# An antibody Fv against the loops of a kinesin light chain

## The target surface

The binder covered a proline-rich loop joining two helices of kinesin light chain from *Rotaria sordida*, along with a neighboring turn or helix end on either side. It was an antibody Fv, whose residues are marked heavy or light here; all other residues belong to the target. Numbering is sequential along each chain. All structures and effects on binding were computed with a model rather than measured.

Target sequence: MGDYSKALEFYENSLKIREKALSPNHPSLATSYNNIGEVYRNMGDYSKALEFHEKSLKIREKALPPNHPDLAMSYNNIGAVYNNMGDYSKALEFYEKAHKIKEKALPPNHPELAISYGNIGQVYNNMGN

Starting Fv: VH: EVQLVESGGGLVKPGGSLKLSCAASGFTFSDYAMSWVRQTPEKRLEWVAMINDDGDRKYYPDSVKGRFTISRDNAKNTLYLQMSSLRSEDTAMYYCARFKLPSGFDYWGQGTLVTVSS VL: DIQMTQSPASQSASLGESVTITCLASQTIEQYLAWYQQKPGKSPQLLIYAASNLADGVPSRFSGSGSGTKFSFKISSLQAEDFVSYYCQQTYMFPLTFGGGTKLEIK

The central loop ran from L64 to H68. The heavy chain surrounded P66 and formed salt bridges with E61 and K104, while the light chain met H26, P27 and the stretch from A63 to P65. Both chains touched H68. Each design was made from, and compared with, the best so far, called the template.

## The heavy chain over the central loop

The first design, heavy F99D, replaced a CDR-H3 ring that rested against P65. It scored far below the template, and the model could not place it reliably. A short, charged side chain was probably a poor partner for the nonpolar proline ring.

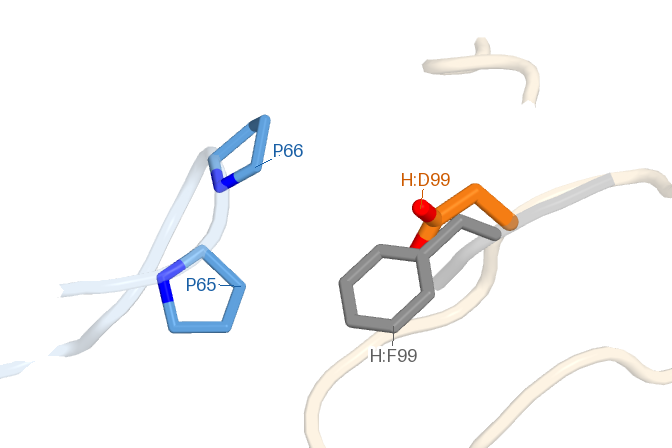
Heavy F99D, overlaid on the template's pose near P65 and P66, with the old side chain gray, the new one orange and target residues blue. The close-ups each come from a single predicted structure, whose polar contacts are dashed; only those that persist from model to model count as bonds in the text.

In the same CDR, heavy L101T exchanged a leucine that lay against H68. The calculation disfavored it. Threonine touched N67 and A105 instead, heavy D31 gained a backbone hydrogen bond to K104, and heavy P102 met P69. These additions apparently did not make up for leaving H68.

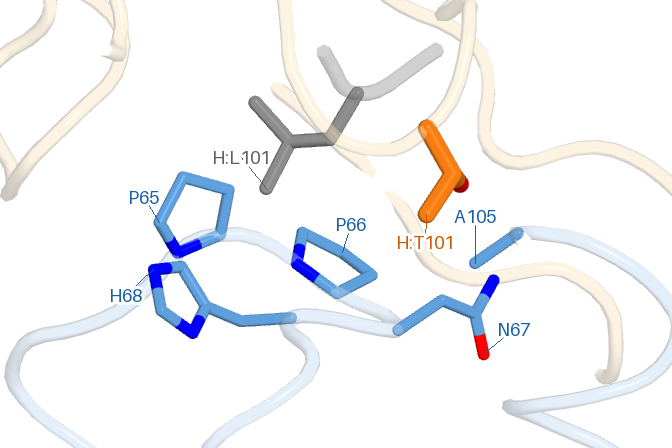
Heavy L101T with target residues P65 to H68 and A105.

Heavy M50P+D53I+Y59A altered two CDR-H2 residues that flanked P66, heavy M50 and Y59, and the aspartate paired with K104. The predicted effect was strongly negative, with no dependable binding geometry. Lost cover for P66, lost charge pairing or backbone strain from the proline could each have contributed.

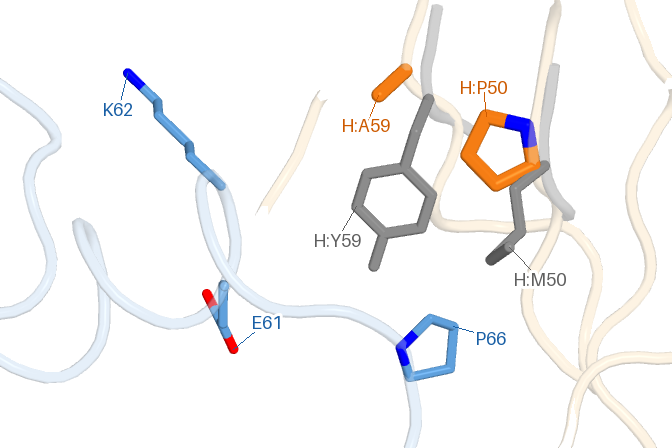
Heavy Y59A and M50P, overlaid on the template's pose beside E61, K62 and P66.

Heavy L101M returned to the leucine beside H68. This design scored above the template and replaced it. Methionine kept H68 and also reached P65 and N67, suggesting that a longer, flexible chain followed the loop's contour better.

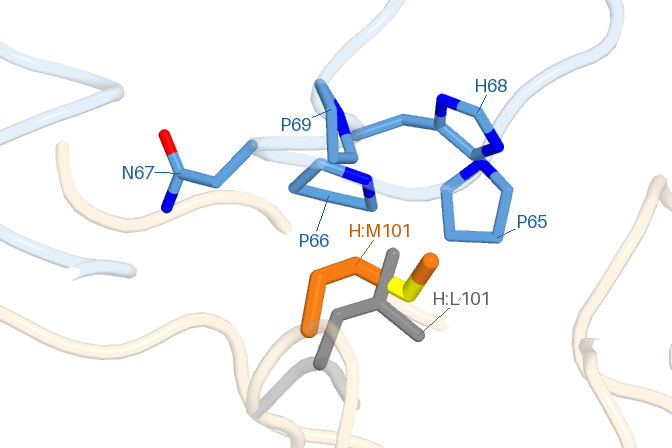
Heavy L101M along target residues P65 to P69.

## The light-chain side and the K104 edge

Light F94S changed a CDR-L3 residue that contacted A63, L64 and P65 and made a backbone-to-backbone hydrogen bond with A63. It was heavily disfavored, and its placement was uncertain. Serine could in principle make the same bond, so the loss of nonpolar bulk was the likelier cause.

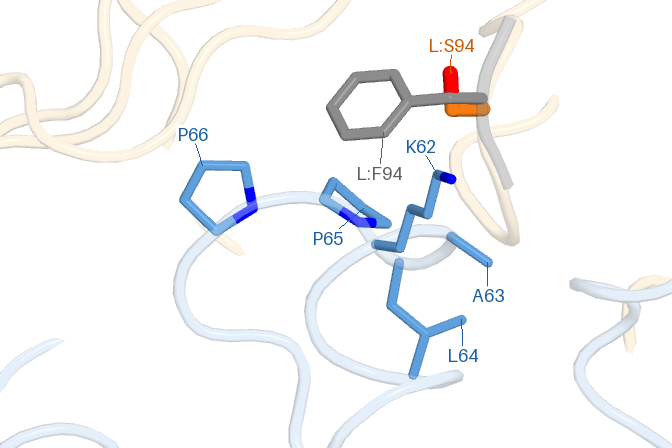
Light F94S beside target residues K62 to P66.

The next design combined heavy F99L with light Y32H+L96F. The original residues had, respectively, leaned on P65, leaned on H68 and grazed P65. The combination scored far below the template and yielded no trustworthy complex. Two rings shrank while a third residue grew, and their effects could not be separated.

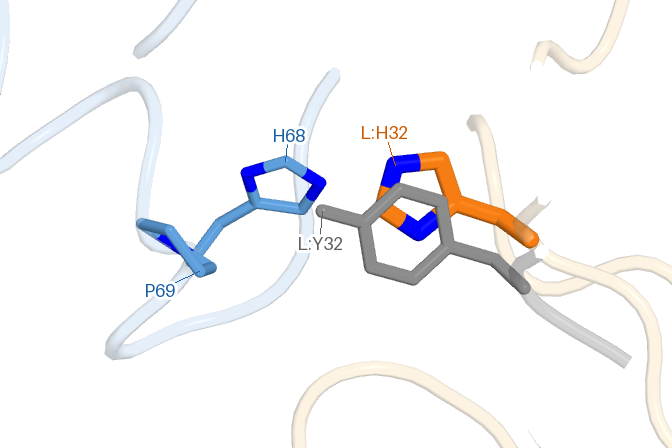
Light Y32H near H68 and P69.

Heavy D31Y+D53E involved two aspartates near K104: the first only brushed it, and the second formed the salt bridge. The predicted effect was positive, and both swaps entered the template. Heavy E53 kept the bridge and added a hydrogen bond to N67, while heavy Y31 remained marginal. Glutamate's extra reach was a plausible explanation, though neither swap was tested alone.

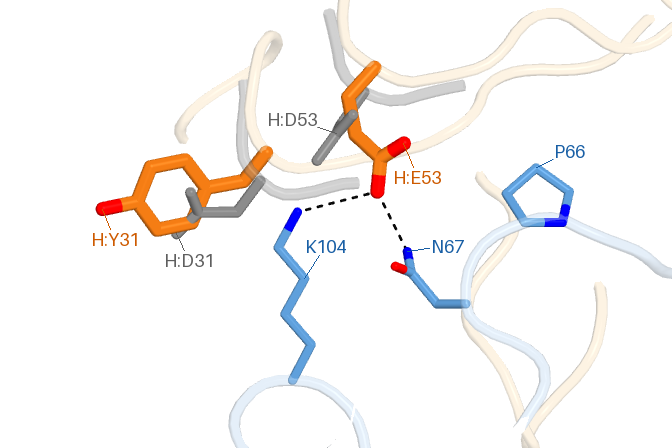
Heavy D53E and D31Y with P66, N67 and K104.

## Both chains around P65 and H68

Heavy M101Y was paired with light F94M, replacing the methionine along P65, N67 and H68 and the phenylalanine that now spanned A63 to P66. The calculation strongly disfavored the pair. Tyrosine kept the old contacts, added P69 and hydrogen-bonded to H68, and heavy E53 and R57 gained contacts with K104 and E61. However, light M94 and heavy N52 lost P66, and light Y32 lost H68. The rigid tyrosine may have crowded its neighbor, but the contacts did not explain so large a drop.

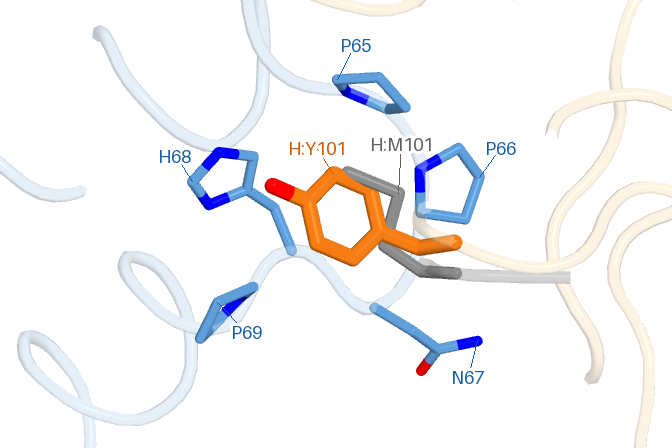
Heavy M101Y along target residues P65 to P69.

Heavy F99Y came with light T91D+Y92D. Heavy F99 had covered P65, light T91 had skimmed it, and light Y92 had lain against P27. This design fell far below the template, without a credible docked structure. Two carboxylates near proline rings may have been costly to shield from water, although the added hydroxyl on heavy Y99 could also have mattered.

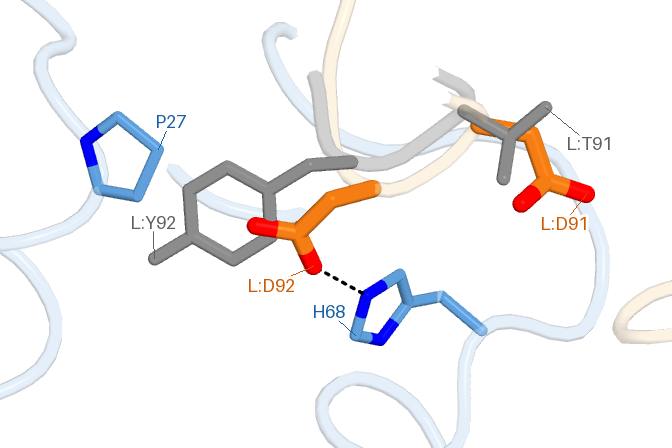
Light Y92D and T91D near P27 and H68.

In heavy N52W with light Y32A, the old residues had touched P66 and H68, respectively. The predicted effect was sharply negative, and the binding orientation was unresolved. Tryptophan might have overfilled the space by P66, or alanine might have left H68 exposed.

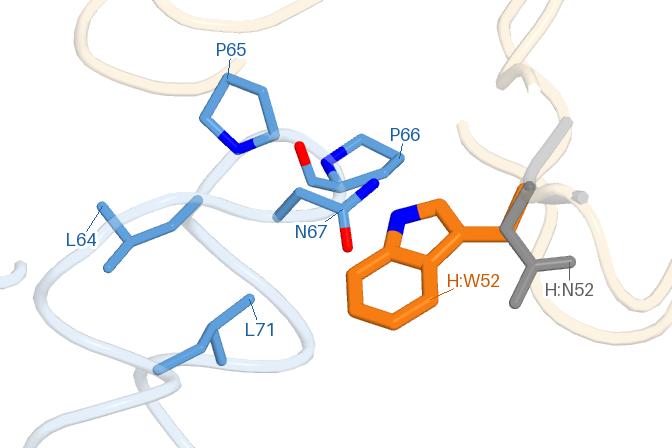
Heavy N52W, overlaid on the template's pose near L64 to N67 and L71.

Heavy F99W with light L96K changed one residue firmly against P65 and another at its fringe. The pair was strongly disfavored, and the model found no convincing fit. A lysine charge in these nonpolar surroundings was a possible cause, but the design could not distinguish that from an effect of the larger ring.

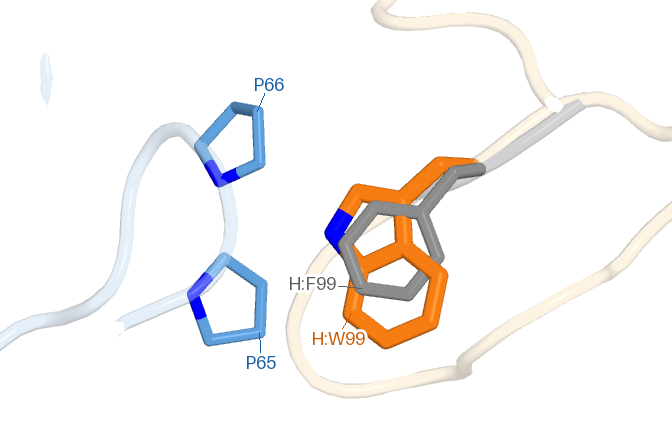
Heavy F99W, overlaid on the template's pose beside P65 and P66.

Heavy F99S swapped the ring over P65 on its own. It scored far below the template and could not be positioned with confidence. Because serine is uncharged, this suggested that losing the large ring was damaging in itself.

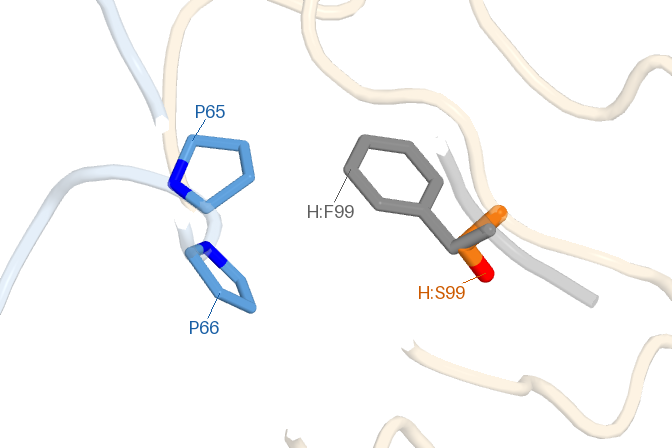
Heavy F99S near P65 and P66.

## CDR-L3 and CDR-H3

Light F94L revisited the phenylalanine lying along A63 to P66. It scored about level with the template, which was retained. Leucine gave up P66 but kept the backbone bond and the contacts from A63 to P65. The position thus seemed to need hydrophobic bulk more than aromaticity. Light M94 had shown the same contacts, which cast suspicion on heavy Y101 in that earlier pair without isolating it.

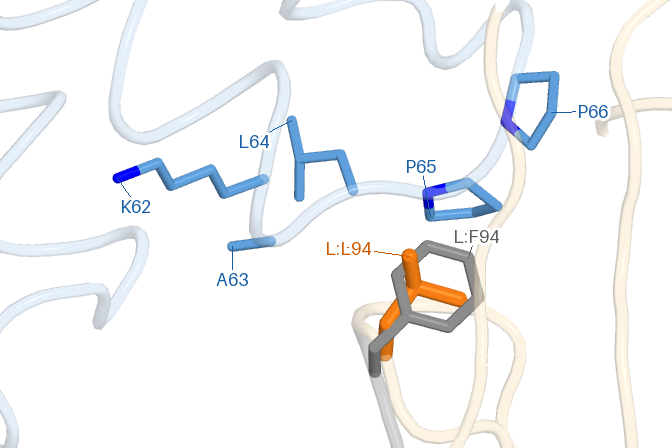
Light F94L beside target residues K62 to P66.

Heavy M101L restored leucine in place of the methionine touching P65, N67 and H68. The predicted effect was negative. Leucine again reached only H68, supporting the inference that methionine's broader coverage mattered.

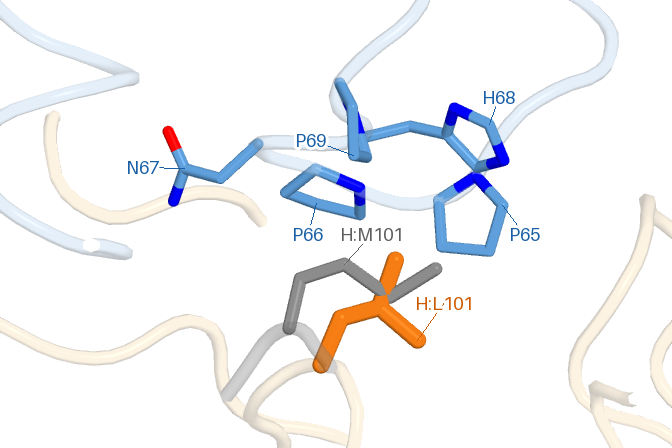
Heavy M101L along target residues P65 to P69.

Next door, heavy P102V replaced a proline in glancing contact with A105. The calculation disfavored this swap, even though valine settled against P69. The contacts offered no explanation; proline may have helped hold CDR-H3 in shape.

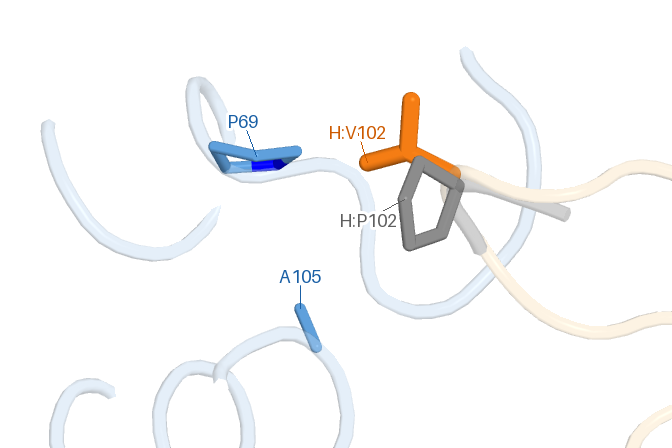
Heavy P102V with P69 and A105.

Heavy F99W was combined with light T91I+Y92R, changing the ring on P65, the threonine at its margin and the tyrosine on P27. The design scored above the template, and all three swaps were kept. Tryptophan covered both P65 and P66 and hydrogen-bonded to the P66 backbone. Heavy K100 gained a bond to the K104 backbone, while heavy N52 lost P66. Light I91 only skimmed P65 and H68, and light R92 lay loosely between the H26 turn and the central loop. The indole's broad face and NH donor offered the likeliest explanation, though no design isolated it. Its tolerance here also pointed toward light L96K as the earlier liability.

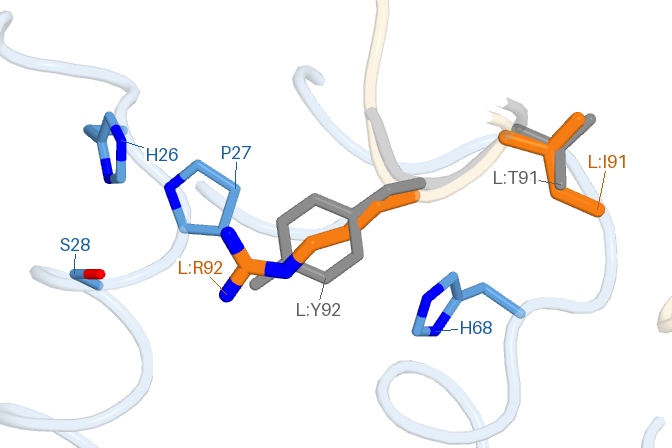
Light Y92R and T91I near H26, P27, S28 and H68.

## The resulting interface

The best design carried heavy D31Y+D53E+F99W+L101M and light T91I+Y92R. It scored far above the starting Fv, with a confidently modelled interface in which heavy Y31 now also lay against K104 and made a backbone hydrogen bond to it.

Final Fv: VH: EVQLVESGGGLVKPGGSLKLSCAASGFTFSYYAMSWVRQTPEKRLEWVAMINEDGDRKYYPDSVKGRFTISRDNAKNTLYLQMSSLRSEDTAMYYCARWKMPSGFDYWGQGTLVTVSS VL: DIQMTQSPASQSASLGESVTITCLASQTIEQYLAWYQQKPGKSPQLLIYAASNLADGVPSRFSGSGSGTKFSFKISSLQAEDFVSYYCQQIRMFPLTFGGGTKLEIK

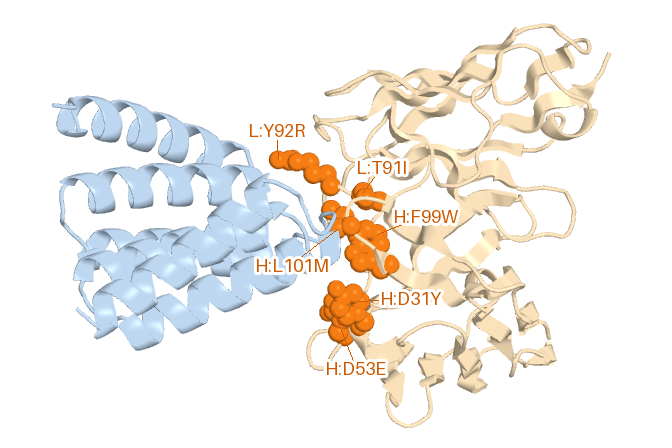
The final complex, with the target pale blue, the binder pale orange and the side chains that differ from the start as orange spheres.

The predictions favored enclosing P65 and P66 in largely nonpolar side chains: a large aromatic at heavy 99, phenylalanine or leucine at light 94 with its backbone bonded to A63, and heavy A33, M50 and Y59 around P66. They preferred flexible methionine at heavy 101, along N67 and H68, and proline at heavy 102. Light Y32 stayed against H68, and light Q27 and M93 held the H26–P27 turn. The salt bridges lay at the rim, where heavy E53 paired with K104 and heavy R57 with E61.

The calculations argued against small polar residues at heavy 99 or light 94 and, less certainly because those swaps came in groups, against new charges at light 91 or 96 or thinner cover for P66 and H68. Extra contacts alone did not ensure better predicted binding; the favored designs kept the central loop covered.